# Side-chain swaps in a minibinder for RNA 2',3'-cyclic phosphodiesterase

An arginine near the start of the target chain marks this site: it pairs with two aspartates of the starting binder at once. The target is RNA 2',3'-cyclic phosphodiesterase from Clostridiaceae, and the binder is a helical minibinder of 66 residues.

Target sequence: MRVFIAIEFSKDIKDYMYRVQQDLKVSMEKGNFSNVENFHITLRFIGEQSQDKILALKQAVEKTAASGISFKLQTDTIGFFPKGNKKVLWMGITSEKALLEKLFLSLELELEKIGIKREEKPFSPHITLVREAILKEDFTMIKQNTRLENREICVENISLMESTRINGKLTYIPLYVCKIGQ

Starting binder: QVSKEESARQIRELKAKERFLKSKGLYYQAEAYLDFISKNSKSKLVRIEAKNLKEDVDEDMIHVFQ

This is the structural model for those sequences.
């Protein structure tokens, strides 16, 4: 089964992200627009894992959460990653990013104990809004014309997620949701 | 015409080759291979699966290259 470890959002926050995504859509020639139910921050992408490894992953998430402290983030501006001639459009986060970095590093330590090699790239937390995007206009103009807010995100859980397809639709299922420490 | 059984065999080959290319860090090659199959296979079932696997590789690349 294909899995990753993530921070999930409340419906209110997902609805805000959806409104921003829909505003962006008018400026997109093409794109793969993430389902509103799928909005998340990835802490660590794992990939395909056997059932035996899923139990070890659940325990790593539990240990990470037990040693953590809940905190708050805020939604921030939008940006993109280039991918060939296309873009991945994302929403950034701000506020207690140092605590999010600490949570990421704690998770990496627990994953290493179960044989998952540490992530080599800098941690770059974001919320993916549109994949495979082709823009109708310059991104700077799109960003200037997009109404953005600083919405509070309460980070209170860490989730082990399955990435699957139900009736052909990409669906993220929480296999295990663990409350952070306090 | 491509039978369901032959489609299932070709899907197993797709998944095996996708895993092999990714294990070598060859993400762009896996994406290109799957894109080609998604457009050119004579089996609708194989085309759908290749498209789904390509989307998974594209997601992997976000995490590998970002």
């Amino acid at each position: 089964m294909r899995v990753f470890i993530a921070i999930e959002f409340s419906k209110d926050i997902k609805d805000y992200m959806y409104r921003v995504q829909q505003d962006l859509k008018v400026s997109m020639e093409k794109g793969n627009f993430s389902n509103v139910e799928n909005f998340h921050i990835t802490l660590r992408f794992i990939g395909e894992q056997s059932q035996d490894k899923i139990l070890a992953l659940k325990q790593a998430v539990e240990k990470t959460a037990a040693s953590g402290i809940s905190f708050k983030l805020q939604t921030d501006t939008i940006g993109f990653f280039p991918k060939g001639n296309k873009k991945v459009l994302w929403m950034g986060i701000t506020s207690e990013k140092a605590l999010l970095e600490k949570l990421f590093l704690s998770l990496e330590l627990e994953l290493e104990k179960i044989g998952i090699k540490r992530e080599e790239k800098p941690f770059s937390p974001h919320i993916t809004l549109v994949r495979e995007a082709i823009l109708k206009e310059d991104f700077t103009m799109i960003k200037q014309n997009t109404r953005l807010e600083n919405r509070e995100i309460c980070v209170e859980n860490i989730s082990l997620m399955e990435s699957t397809r139900i009736n052909g639709k990409l669906t993220y299922i929480p296999l295990y949701v663990c409350k952070i420490g306090q | 015409q491509v039978s369901k059984e032959e489609s299932a065999r070709q899907i197993r080959e797709l998944k095996a080759k996708e895993r092999f290319l990714k294990s070598k860090g060859l993400y762009y090659q896996a994406e290109a291979y799957l894109d080609f199959i998604s457009k050119n296979s004579k089996s609708k079932l194989v085309r759908i699966e290749a498209k789904n696997l390509k989307e998974d590789v594209d997601e992997d690349m976000i995490h590998v290259f970002q």

That arginine is target R2, which faces the binder's third helix, as do target R131 and R165. Every structure and every effect on binding here comes from computation, not experiment. Each design makes its swaps in the incumbent, the best binder so far.

1. I can only afford designs that improve predicted binding. Does D to Q at position 58, with F to D at position 65, qualify? No; predicted binding drops sharply. In the incumbent's third helix, D58 pairs with target K83 and F65 grazes target K121. The variant cannot be placed reliably, and neither swap can be blamed alone.

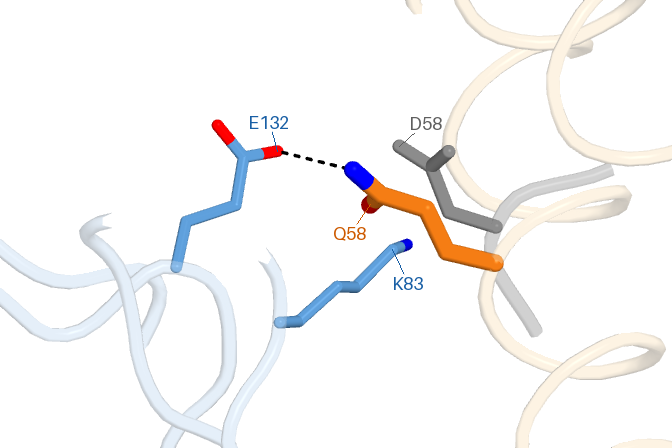
D to Q at position 58 beside target K83 and E132, with the old side chain gray, the new one orange and target residues blue. Here and below, any dashes link polar atoms that lie close in one sampled model; the text goes by what most predictions agree on, which may be fewer bonds.

2. Does D to P at position 56 affect binding? It seems to: modelled binding weakens greatly. Binder D56 forms salt bridges with target R2 and R165. No dependable pose emerges, but proline removes that charge and probably distorts the third helix.

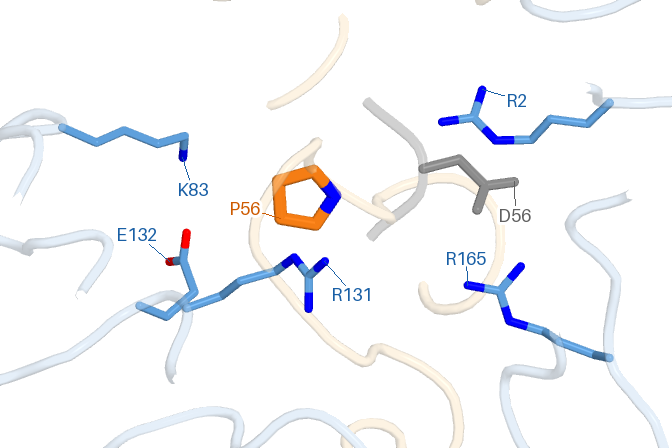
D to P at position 56, laid onto the incumbent's pose, with target R2, R131 and R165.

3. Is D to E at position 56 expected to bind less well than the incumbent? Yes, weaker binding is predicted. The variant's placement is uncertain. Glutamate keeps the charge but adds a carbon, suggesting that reaching both target arginines also takes the proper length.

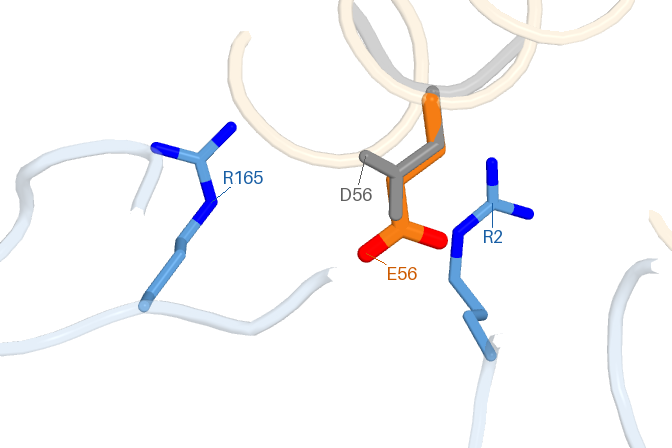
D to E at position 56, with target R2 and R165.

4. Can you tell me whether F to Q at position 65 damages the interface? Yes, binding is predicted to suffer. Binder F65 only brushes target K121, and the variant has no trustworthy pose, so contacts leave this loss unexplained.

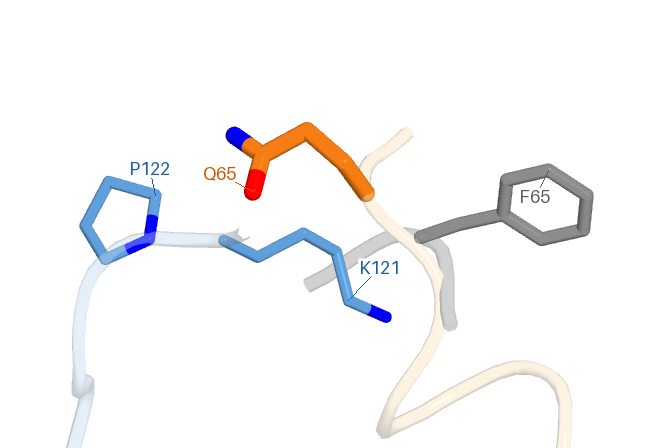
F to Q at position 65, with target K121 and P122.

5. What does Q to E at position 66 do to the interaction? It is predicted to loosen it. The binder's last residue lightly touches target F81, K121, P122 and S124. A charge may be unwelcome near that aromatic ring, though the new contacts are uncertain.

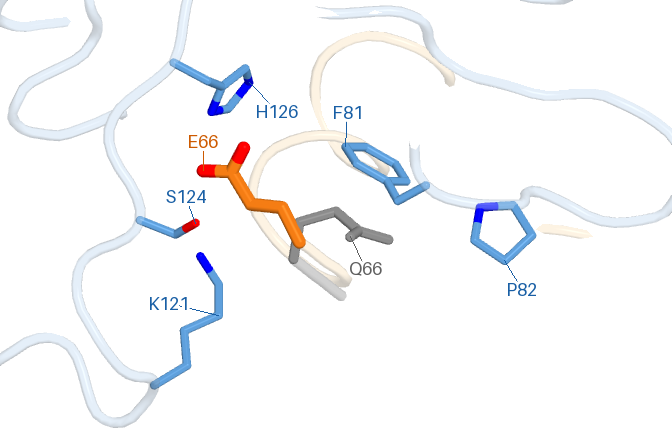
Q to E at position 66, with target F81, K121 and S124.

6. On a budget for improvements only, does D to Q at position 58 qualify alone? It does; predicted binding rises sharply. Binder D58 pairs with target K83 but sits near the like charge of target E132. Glutamine gives up the salt bridge to hydrogen-bond with E132 and rest against it, probably relieving repulsion. This design becomes the incumbent, and points to the swap at position 65 as the trouble in design 1.

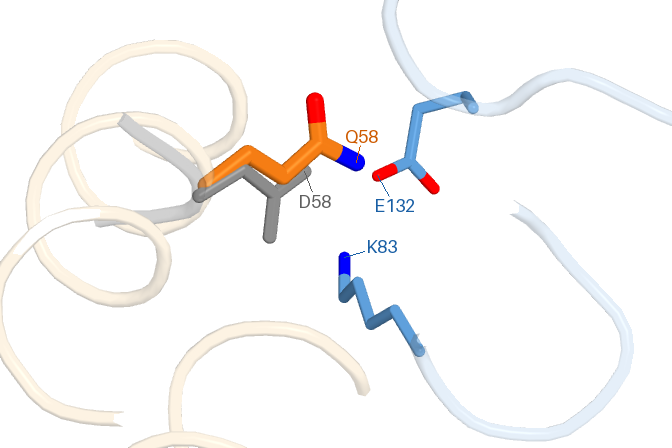
D to Q at position 58, with target K83 and E132.

7. Does I to A at position 62 change binding? Apparently so: computed binding is much weaker. From the third helix, I62 lies against target V88 and R131. Alanine gains a backbone hydrogen bond with target H126 but loses V88, probably leaving a hydrophobic gap. Binder E59 also shifts from target R131 to R2, S163 and Y172.

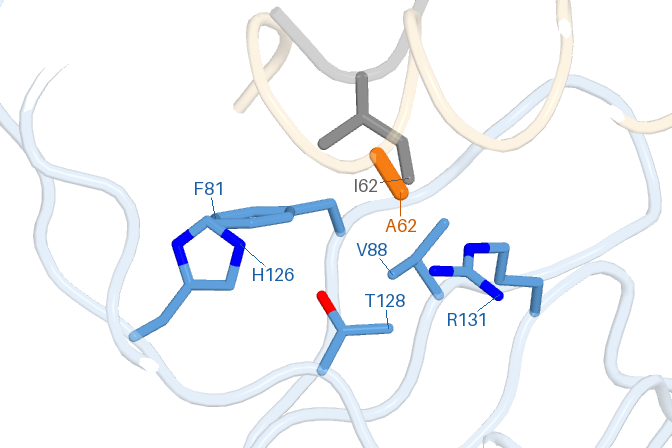
I to A at position 62, with target V88, H126 and R131.

8. Is N to E at position 52 predicted to bind less well than the incumbent? Yes, far weaker binding is expected. N52, in the binder's third helix, leans on target R165 and makes a backbone hydrogen bond with it. An acid looks complementary, but no reliable pose is available to explain the loss.

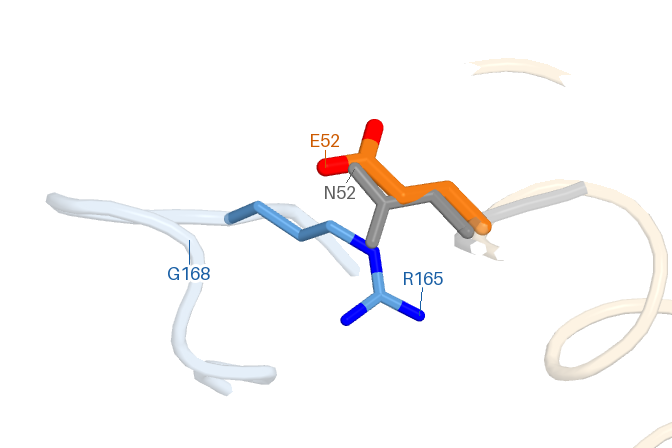
N to E at position 52, with target R165 and G168.

9. Does H to M at position 63 harm the interface? Yes, predicted binding suffers badly. Late in the third helix, H63 nestles against target T42 and F45. Methionine's placement is unresolved; a flexible chain may fit this surface less well than a flat ring.

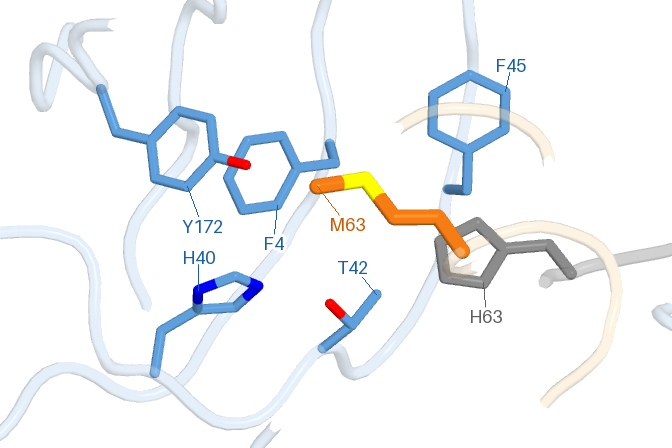
H to M at position 63, with target H40, T42 and F45.

10. What happens to the interaction with Y to M at position 28? It loosens greatly in the model. Y28 reaches from the binder's second helix to target K83. The variant's pose is doubtful, but the ring plausibly gives the lysine a broader surface to lie on.

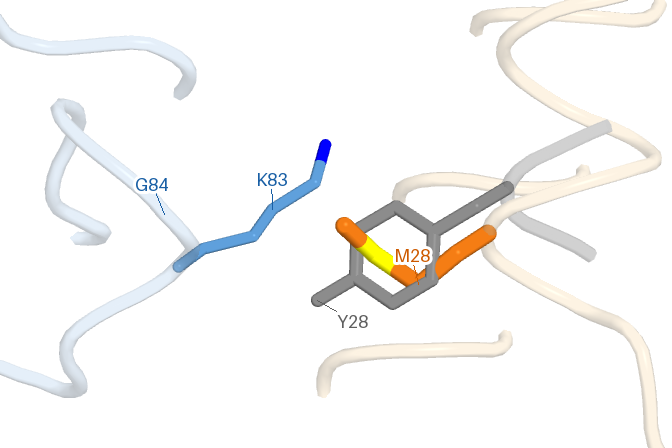
Y to M at position 28, with target K83 and G84.

11. If I pay only for better modelled binding, does D to L at position 60 qualify? It doesn't; predicted binding falls steeply. D60, on the third helix, pairs with target R2 and touches target F45. Leucine cannot form that salt bridge, a likely cause, although its own contacts are unknown.

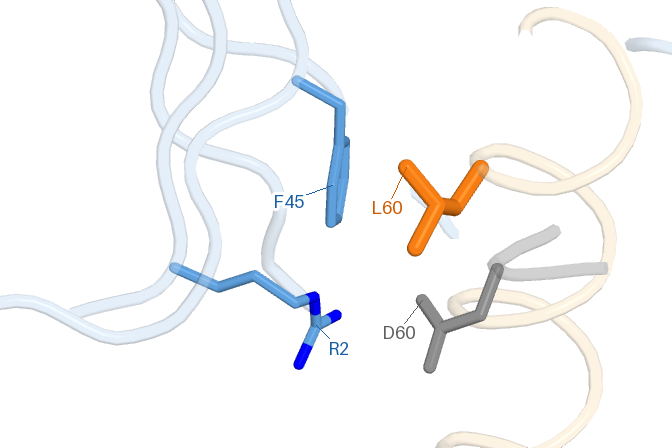
D to L at position 60, with target R2 and F45.

12. Does V to W at position 64 influence binding? It seems to: modelled binding weakens. Near the third helix's end, V64 has a backbone hydrogen bond with target K121, whereas tryptophan finds no lasting contact. Binder Q58 loses its packing against target E132, and binder E59 trades target R131 for R2, suggesting that the bulk shifts the helix.

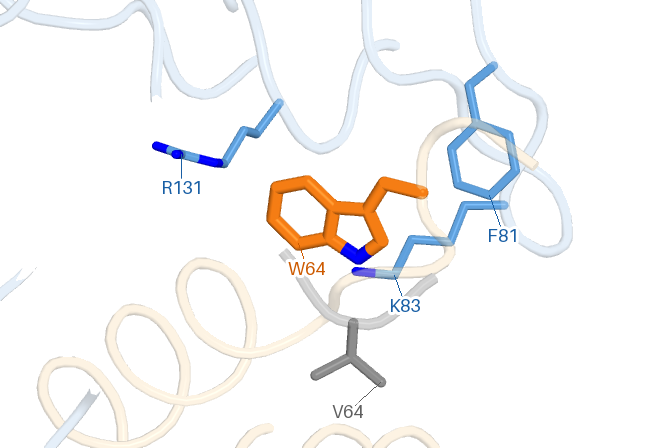
V to W at position 64, the old binder laid onto the new pose, with target F81, K83 and R131.

13. Is weaker binding predicted for N to W at position 52 plus E to Y at position 55? Yes, much weaker binding is expected. Both original residues engage target R165, E55 through a salt bridge. Two large rings may disrupt that arrangement, but the pose is uncertain and their effects cannot be separated.

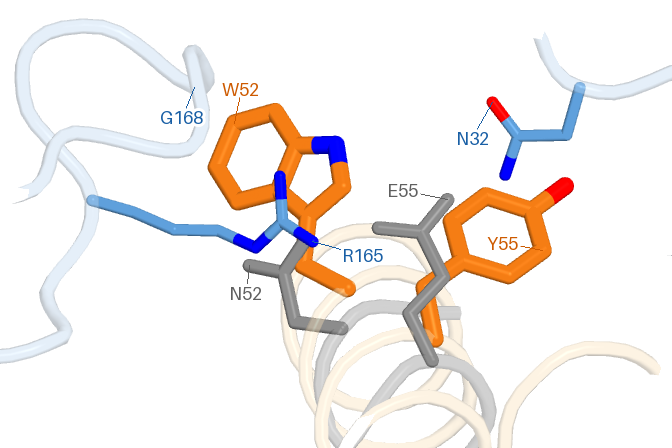
N to W at position 52 and E to Y at position 55, with target N32, R165 and G168.

14. Could you say whether Q to F at position 66 damages the interface? No, binding is predicted to benefit. Glutamine rests on target F81, while phenylalanine covers both F81 and P82, a nonpolar patch that plausibly suits a ring. Binder N52 also gains a hydrogen bond to target R165. This design is the new incumbent.

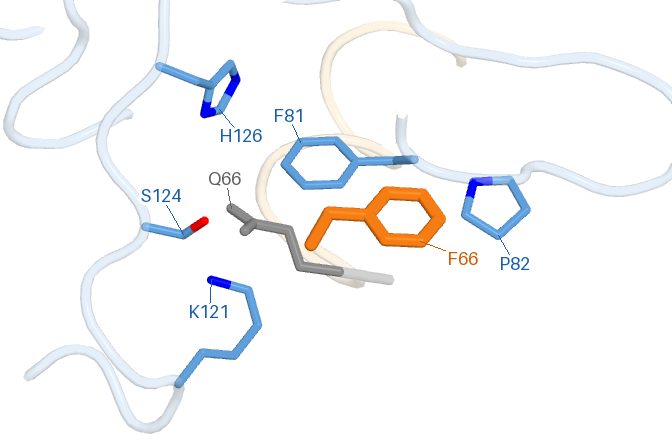
Q to F at position 66, with target F81 and P82.

15. What does E to D at position 31 do to the interaction? It loosens the modelled interaction. On the second helix, E31 pairs with target K83 despite lying near target E132. Aspartate, perhaps too short, loses the salt bridge and keeps the repulsion. Binder E59 also moves from target R131 to R2.

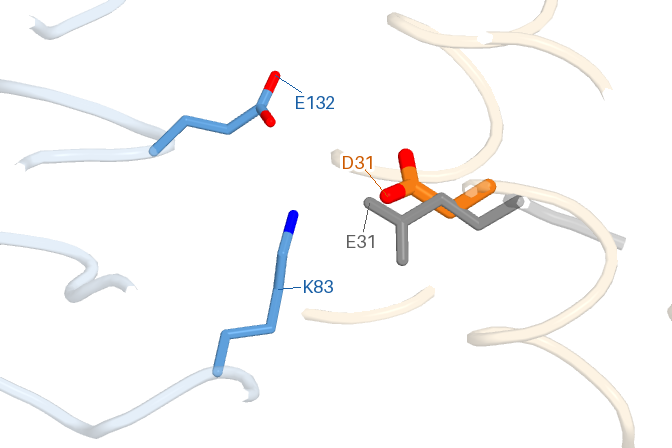
E to D at position 31, with target K83 and E132.

16. With funds only for gains, does E to K at position 31 plus Q to D at position 58 qualify? No; computed binding goes far down. Binder K31 now pairs with target E132 but sits near target K83, while binder D58 does the reverse, so each meets a like charge. Undoing design 6 probably contributes, though lysine's share is unknown.

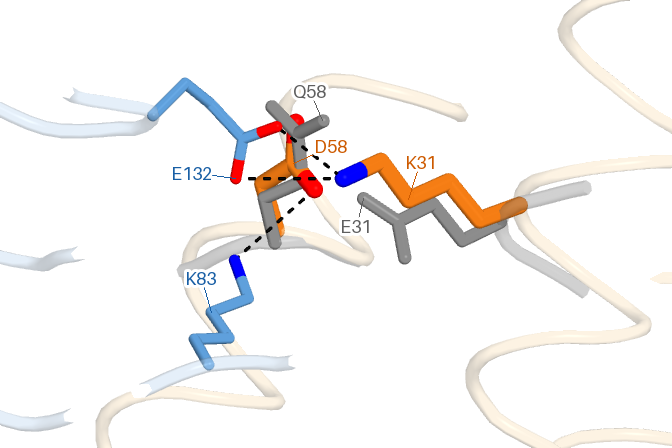
E to K at position 31 and Q to D at position 58, with target K83 and E132.

17. Does H to Y at position 63, with F to N at position 66, affect binding? It seems to: predicted binding improves. Tyrosine keeps histidine's contacts with target T42, F45 and K121 and adds a hydrogen bond to T42. Asparagine holds target F81 but loses P82, and binder I62 now reaches F81 too. The added bond may help, but neither swap is tested alone. Both pass into the incumbent.

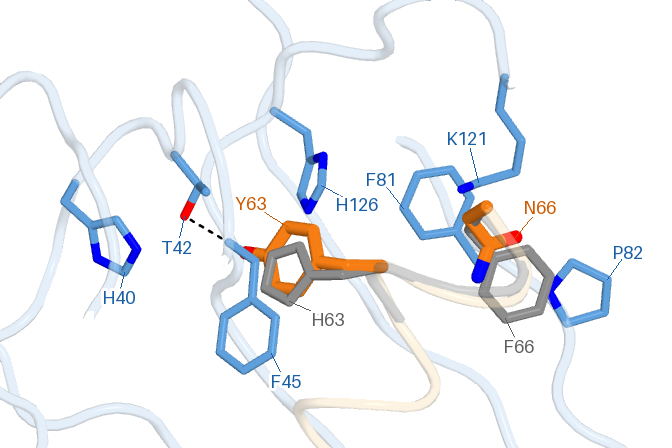
H to Y at position 63 and F to N at position 66, with target T42, F45, F81 and P82.

18. Is poorer binding expected from I to V at position 62? Yes, weaker binding is predicted. Valine touches the same target residues, F81, V88 and R131, and binder E59 even gains partners, so the contacts do not explain the loss. As with alanine, a smaller side chain may fill the space less snugly.

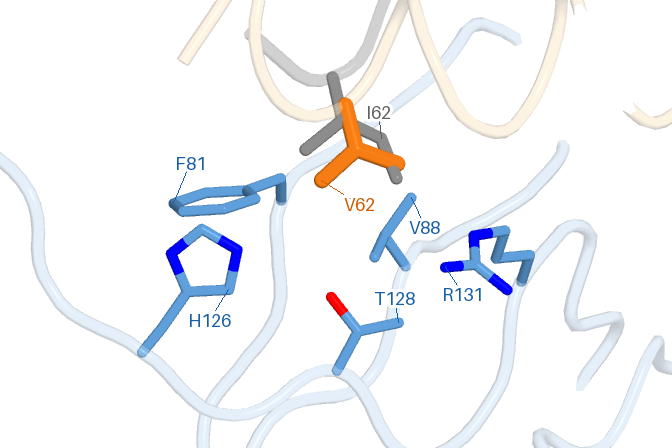
I to V at position 62, with target F81, V88 and R131.

Design 17 is the best overall, with a confidently modelled interface and far better predicted binding than the start. It carries D to Q at position 58, H to Y at position 63 and, by way of phenylalanine, Q to N at position 66.

Final binder: QVSKEESARQIRELKAKERFLKSKGLYYQAEAYLDFISKNSKSKLVRIEAKNLKEDVQEDMIYVFN

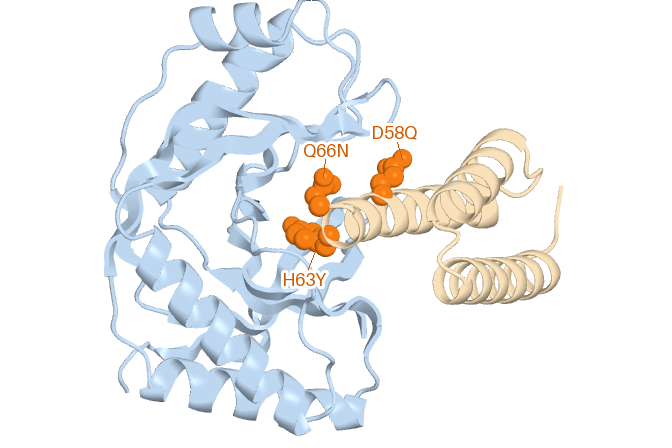
The final complex, with the target pale blue, the binder pale orange and side chains that differ from the start as orange spheres.

The predictions favor a third helix that meets the target's arginines with acids: binder E55 at R165, a short D56 between R2 and R165, E59 at R131 and D60 at R2. They prefer neutral amides at binder position 52 and at position 58, beside target E132. Position 62 does best with isoleucine's full bulk, and position 63 with a polar aromatic ring against target T42 and F45. From the second helix, Y28 and the long acid E31 hold target K83.

At the binder's tail, the predictions favor keeping V64 and F65. Position 66 benefits from phenylalanine and accepts asparagine alongside Y63. The predictions disfavor acids at positions 52, 58, 65 and 66, proline at 56, smaller side chains at 31 and 62, tryptophan at 64, and trading the arginine-binding acids for nonpolar groups.